The target is a lipocalin-like domain-containing protein from Flavobacteriia.

Target sequence: MKRILTLLLIGFLISSCSNDDDISNQIIGNWKLTEAKFYGIEGEGSIDYSDENIIYNFKANGILVVSGGDNAGYTNGEYEYFFGEDHLGGNTDPKVLLVKINNSKWTYDLTNKKMTLGQSYVDGPNLIFERK

Starting minibinder: DKLLEYIEKFKASNDEKTKTEAAENILDYLRSNAKSLKAKDYSEDTLKFLQNLMPFFQKNYEASTALSYQFYLRKLLKSSQ

Predicted structure:
Amino acid sequence: MKRILTLLLIGFLISSCSNDDDISNQIIGNWKLTEAKFYGIEGEGSIDYSDENIIYNFKANGILVVSGGDNAGYTNGEYEYFFGEDHLGGNTDPKVLLVKINNSKWTYDLTNKKMTLGQSYVDGPNLIFERK
Amino acid sequence: DKLLEYIEKFKASNDEKTKTEAAENILDYLRSNAKSLKAKDYSEDTLKFLQNLMPFFQKNYEASTALSYQFYLRKLLKSSQ
Repeated sequence: MKRILTLLLIGFLISSCSNDDDISNQIIGNWKLTEAKFYGIEGEGSIDYSDENIIYNFKANGILVVSGGDNAGYTNGEYEYFFGEDHLGGNTDPKVLLVKINNSKWTYDLTNKKMTLGQSYVDGPNLIFERK
Repeated sequence: DKLLEYIEKFKASNDEKTKTEAAENILDYLRSNAKSLKAKDYSEDTLKFLQNLMPFFQKNYEASTALSYQFYLRKLLKSSQ
């Protein structure tokens, strides 16, 4: 029993390690959207979602499930996602760590247990999450 | 008022291209005039229409665009008289 579980864990971890990826496991799980921040020419501001219980569940299988989100960005449902290094712009630009949800690329930052998904690079919002 | 003109174009259209063009003009107008627009200058029906337009942005645009619309709409609705 214990040795079978160990072999499965080693096999799984070996596959994961080829992807350099304690970082890739960082995003997996439930994240509560707390805020959207805007930095536009018309002024800075935010929307506070703390009372709306909007949850992004990043599953290990590459599916994002959104709940509570029917009037905030992504509607409730399932989305394909990718988390890893990719180009924000053209394929000659340096790769950065990002989250792609369907066809939209978001910059990724995890600081002090807050995740930020950002589109300020194209004058879009930054989304602020806390792990739930 | 250009905002009312864009709203009427949206309502009158049966064509998705014309609807999306009108919706984009509505968002651009709200964004470009965010500091000067006041809710008291618009009818209850106009403000209700703008609130009911949110699902159109969520269904037809990227999440960042829908969030921008929500932000500027909330800014209008909370504007001082």

All structures and binding outcomes here come from computation rather than measurement.

## Design 1: F57→M

F57→M makes essentially no difference to predicted engagement of the target. The position is in binder helix 3, and neither phenylalanine nor methionine keeps up a contact with the target, which probably explains the indifference. The starting design remains the parent, the best design so far and the base for the next mutation.

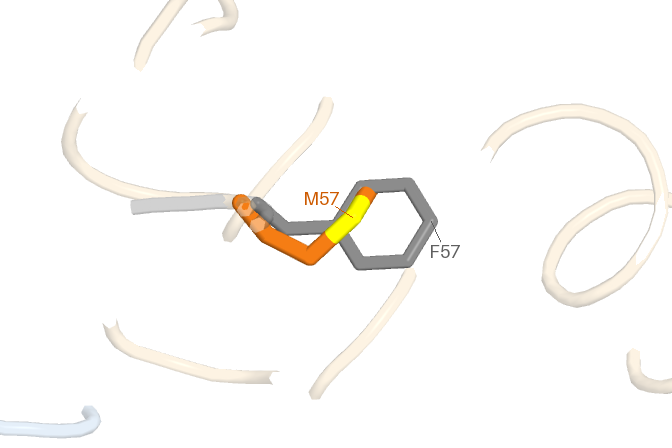
F57→M, with the old side chain gray and the new one orange; target residues, blue in close-ups, are too distant to appear here. The close-ups each come from a single predicted structure, whose polar contacts are dashed; the description keeps to bonds found in a majority of the models.

## Design 2: F71→P

The F71→P variant's predicted grip is far looser than the parent's. F71, in binder helix 4, lies against target F38, G45, S46 and I47. The proline variant cannot be placed reliably, so its contacts are unknown. Proline removes the aromatic ring and a backbone NH, so it may damage both the packing and the helix. F71 stays.

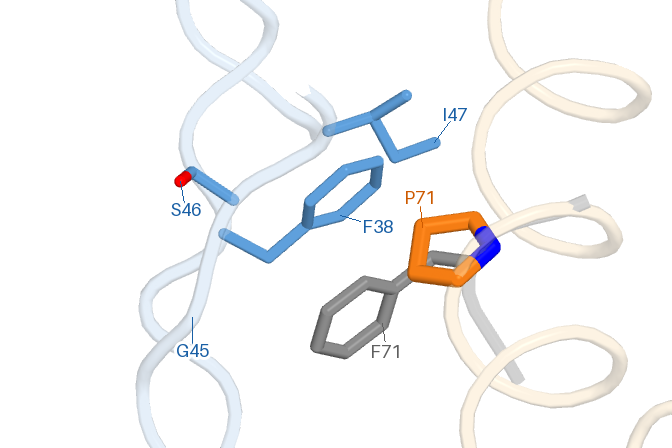
F71→P, with the variant overlaid on the parent's pose beside target F38, G45, S46 and I47.

## Design 3: S64→P and F71→H

Per the model, S64→P with F71→H probably impairs recognition of the target. In helix 4, S64 hydrogen-bonds to target Q119 and touches P125; proline loses that bond and rests against target S104, W106 and Q119. The more polar H71 keeps target F38 and G45 but loses S46 and I47. Binder E62 gains a contact with target N103. Either mutation could be responsible, and neither is kept.

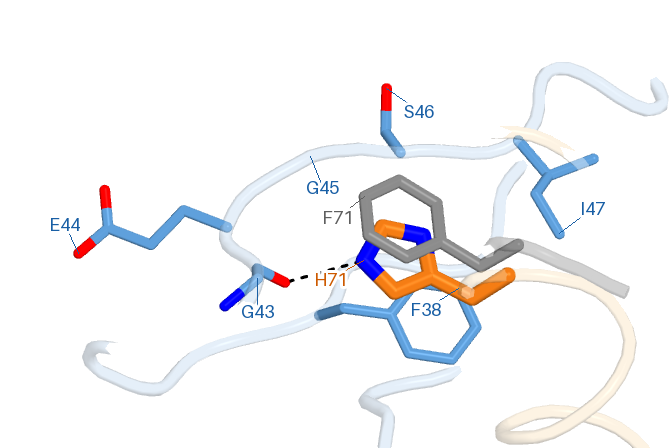
F71→H beside target F38 and the stretch from G43 to I47.

## Design 4: L67→F

With L67→F, predicted affinity improves. This helix 4 leucine sits in a largely hydrophobic pocket formed by target F38, A72, G73, P125 and L127. Phenylalanine keeps those neighbors and also reaches L33, Y49, Y74 and W106, which suggests that the larger ring fills space leucine leaves empty. This design becomes the parent.

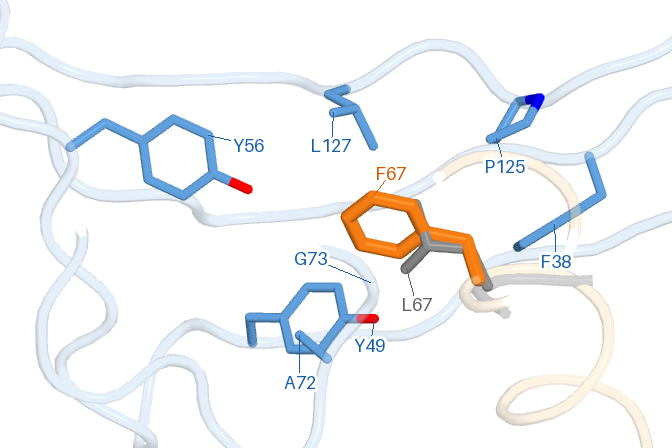
L67→F among target F38, Y49, Y56, A72, G73, P125 and L127.

## Design 5: A66→E

The computed effect of A66→E on binding is detrimental. A66, in helix 4, sits against target G73, whereas glutamate only grazes G73 and D70. Binder Q58 loses its hydrogen bond to the target A72 backbone, and binder Q70 trades packing on target I47 for N71. A longer side chain may fit poorly here, and repulsion from target D70 could add to the cost. A66 stays.

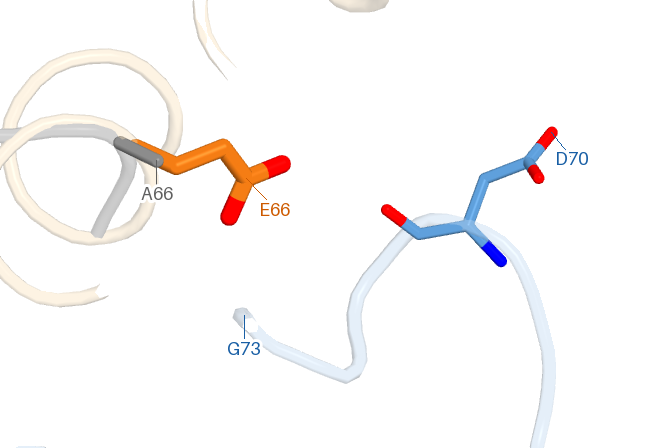
A66→E next to target D70 and G73.

## Design 6: F67→Y

F67→Y brings a large loss in predicted engagement. Tyrosine occupies the same pocket, adding target A36 and a hydrogen bond to Y56 while losing Y74 and W106. The contacts alone hardly explain so large a drop. Plausibly, burying the hydroxyl costs more than the new bond repays, or the extra atom displaces the ring. The parent keeps F67.

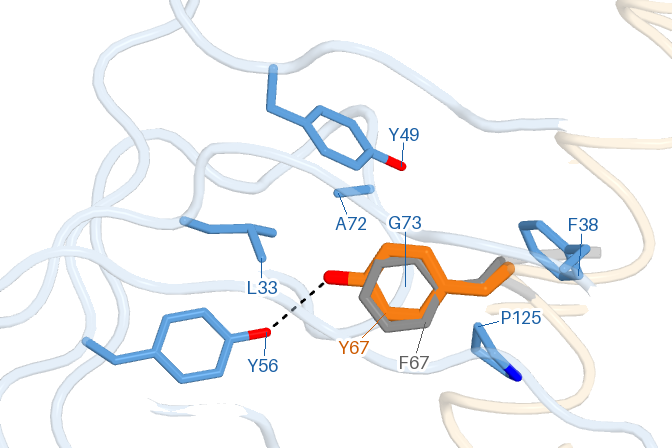
F67→Y among target L33, F38, Y49, Y56, A72, G73 and P125.

## Design 7: Q58→S and R74→K

With Q58→S and R74→K, the modelled grip is about as tight as before. Q58, in helix 3, hydrogen-bonds to the backbone of target D70 and A72 and leans on T75; serine only brushes that loop. In helix 4, lysine keeps arginine's contact with target I47 but loses the salt bridge to E52. These polar bonds seem dispensable here, although the mutations could offset each other. The parent is unchanged.

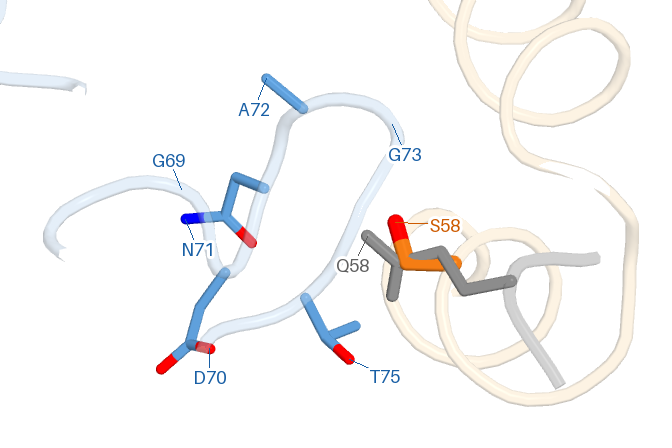
Q58→S beside the target loop, including D70, N71, A72, G73 and T75.

## Design 8: Q70→M and F71→D

The model suggests that Q70→M with F71→D severely impairs recognition. Binder Q70, in helix 4, lies against target I47 and Y49 and hydrogen-bonds to Y49 and the N71 backbone. Methionine simply touches N71. Binder D71 still meets target F38 and I47, but loses G45 and S46 and puts a charge against nonpolar side chains. Both changes look costly, though their shares cannot be separated, and both are dropped.

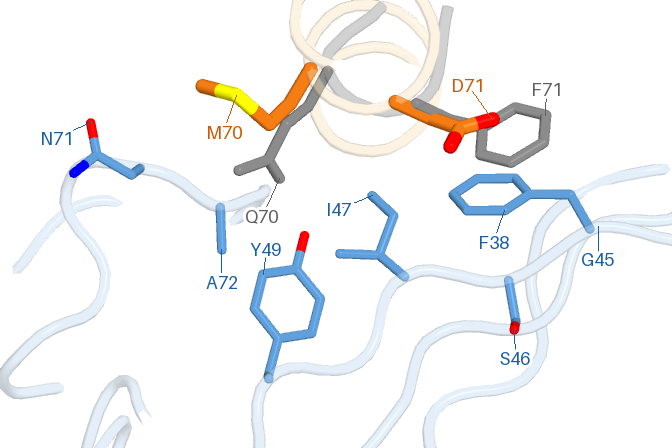
Q70→M and F71→D with target F38, G45, S46, I47, Y49, N71 and A72.

## Design 9: Q58→Y

For the Q58→Y variant, predicted affinity declines. Tyrosine lies against target G73 and Y74, giving up glutamine's backbone hydrogen bonds and its contact with T75. Serine also lacks those bonds in design 7 without an overall penalty, so the ring's bulk may matter more than the missing bonds. Q58 stays.

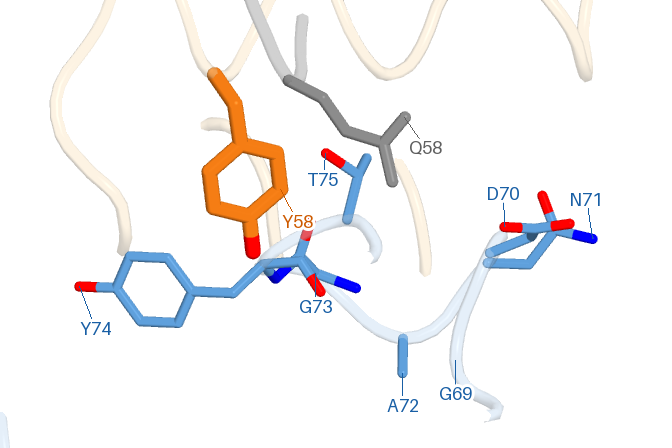
Q58→Y along the target stretch from G69 to T75.

## Design 10: Q58→W

Q58→W has an unfavorable effect on computed binding. Tryptophan replaces glutamine's bonds with one to the target G73 backbone and contacts G73, Y74 and T75. Binder A63, F67 and Q70 pick up target W106, A36 and A72, respectively, but A63 leaves target Y74. The hydrogen bonds from binder E62 to target S104 and binder S64 to target Q119 also disappear. The big ring seems to shift the wider interface, and it is not kept.

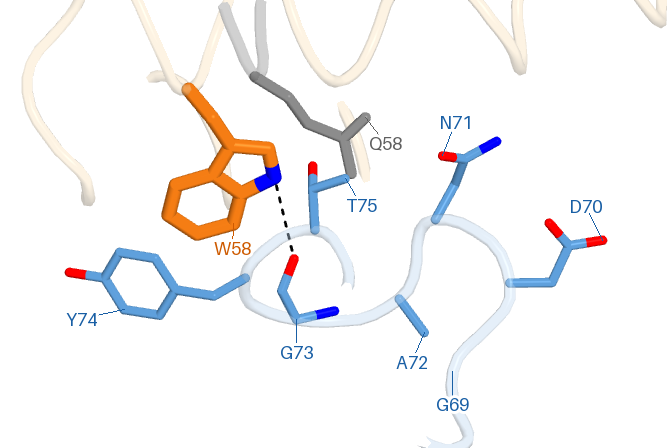
Q58→W with target residues G69 through T75.

## Design 11: F71→S

The predicted outcome of F71→S is a loss of engagement. Serine reaches only target F38, giving up the ring's contacts with G45, S46 and I47. Because this mutation comes alone, it supports what designs 3 and 8 only suggest: this patch appears to prefer a broad nonpolar side chain. The parent keeps F71.

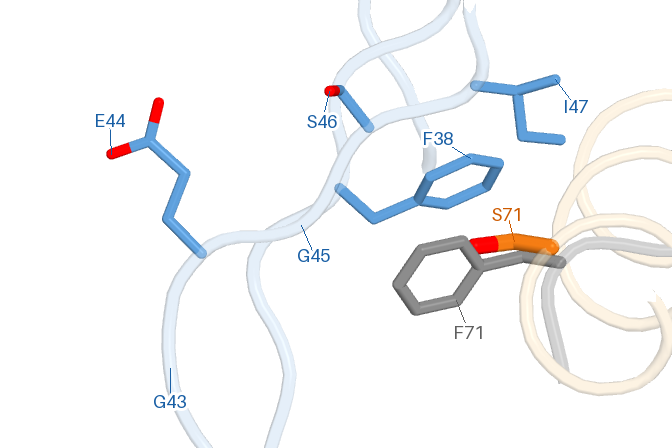
F71→S near target F38 and residues G43 through I47.

## Design 12: A66→L

The A66→L variant is expected to hold the target more loosely. Leucine only skims target G73, where alanine packs closely. Binder Q58 loses its bonds to the target D70 and A72 backbone, and binder F67 loses target L33. Leucine is uncharged, so size looks like the problem it shares with glutamate. A66 is retained.

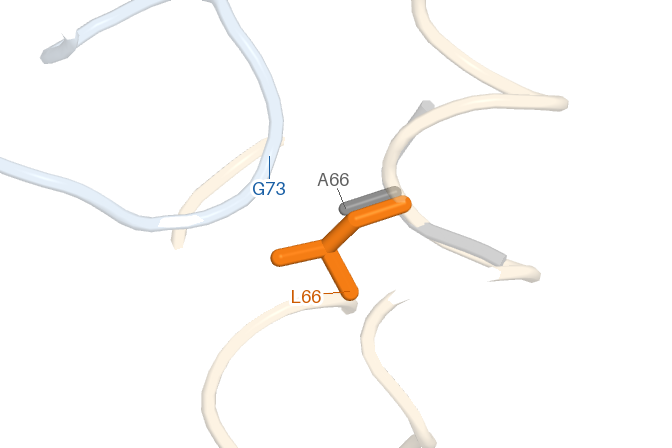
A66→L beside target G73.

## Design 13: A66→Q

Per the model, A66→Q probably impairs recognition by a wide margin. Glutamine has no lasting contact with G73 or any other target residue. Binder Q58 again loses its bond to target A72, while binder F67 gains target A36. All three larger replacements disturb that bond, consistent with a tight space at position 66, though the contacts don't explain why glutamine fares so badly. The parent stands.

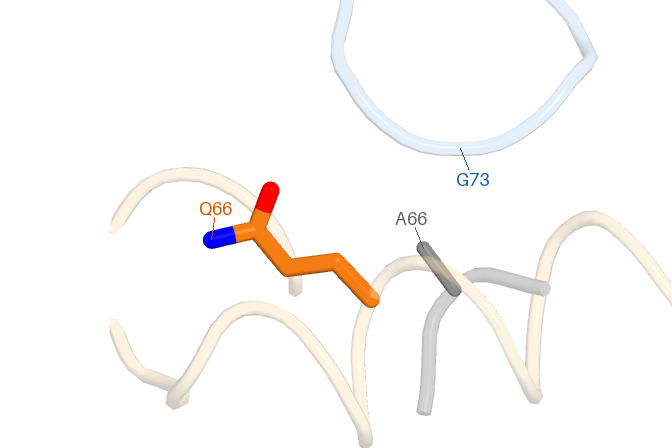
A66→Q with target G73.

## Design 14: S68→N and R74→Q

With S68→N and R74→Q, both in helix 4, computed affinity improves. S68 just brushes target F38, and asparagine extends that light contact to D123 and P125. Q74 keeps arginine's packing on target I47 but gives up the E52 salt bridge, again suggesting that the bridge is optional. These contacts offer no clear cause, and neither mutation can be credited alone. Both go into the new parent.

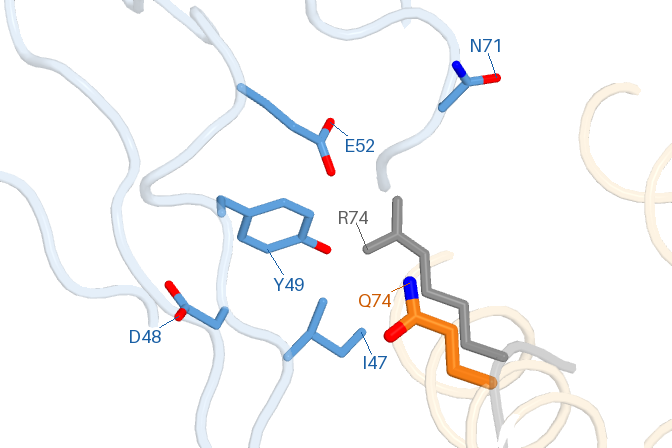
R74→Q near target I47, D48, Y49, E52 and N71.

## Design 15: S32→K

The effect of S32→K on predicted binding is favorable. S32, in helix 2, has no persistent contact with the target, while lysine just reaches E42 on a target loop. With so little direct contact, attraction between the positive side chain and this acidic loop is a reasonable but unproven explanation. K32 is carried forward.

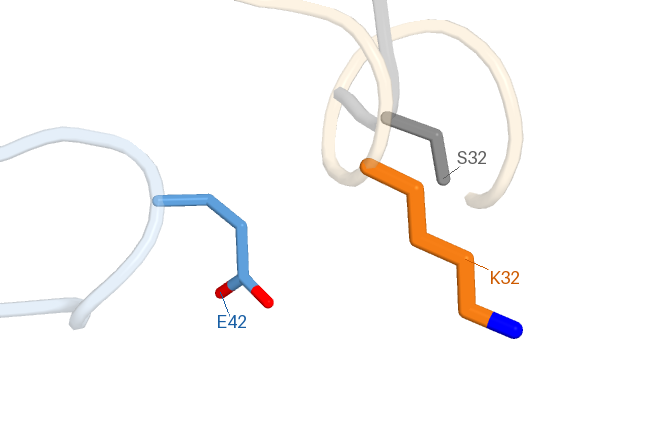
S32→K beside target E42.

## Design 16: R31→E and N68→L

R31→E with N68→L reduces predicted engagement. R31, in helix 2, rests against target E42, whereas glutamate scarcely meets it and carries the same charge. In the current parent, N68 hydrogen-bonds to the target D123 backbone; leucine exchanges that for packing on target F38. Binder S64 also gains contact with target P125. Repulsion, the lost bond or both could explain the result, and neither mutation is kept.

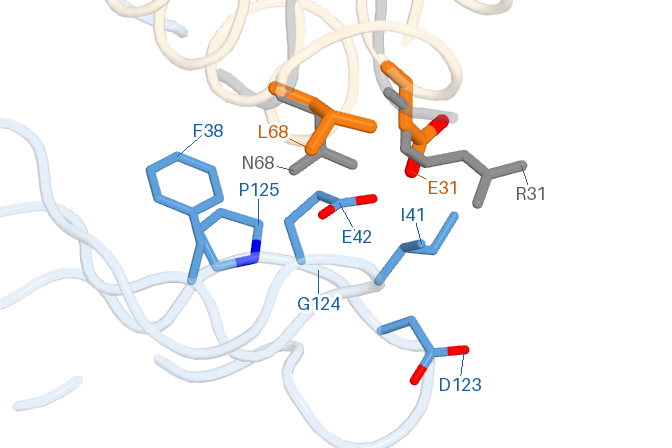
N68→L and R31→E with target F38, I41, E42, D123, G124 and P125.

## The best design and what the target wants

The best overall is design 15, which carries S32→K, L67→F, S68→N and R74→Q. It is predicted to bind far better than the starting design, and its interface is modelled with confidence.

Final sequence: DKLLEYIEKFKASNDEKTKTEAAENILDYLRKNAKSLKAKDYSEDTLKFLQNLMPFFQKNYEASTAFNYQFYLQKLLKSSQ

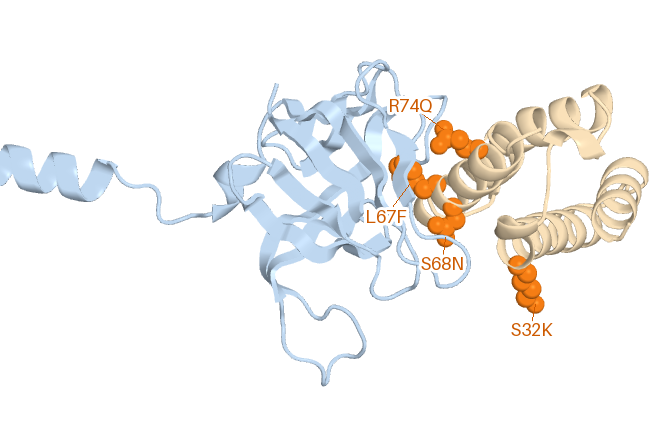
The whole final complex, with the target pale blue, the binder pale orange and side chains that differ from the start as orange spheres.

The predictions favor an interface built around two phenylalanines on binder helix 4. F67 fills the pocket lined by target L33, F38, Y49, A72, G73, P125 and L127, where leucine does less well and tyrosine does much worse than phenylalanine. F71 covers target F38, G43, G45 and I47. Avoid serine or proline there; histidine and aspartate also look unfavorable, though each is tested only with another mutation.

Next to the target loop around G73, the predictions disfavor added bulk. Keep alanine at binder position 66 and avoid large aromatics at 58, where glutamine bonds to the target backbone and serine appears tolerated.

Around this core, the favored design uses neutral polar side chains: binder S64 bonds to target Q119, N68 to the target D123 backbone, and Q70 to target Y49 and the N71 backbone. Their individual value is uncertain because each is changed only as part of a pair. Binder position 74 touches target I47 and does not appear to need a salt bridge. Finally, facing target E42, the predictions favor positive charge on helix 2, with lysine at 32 and, less certainly, arginine rather than an acid at 31.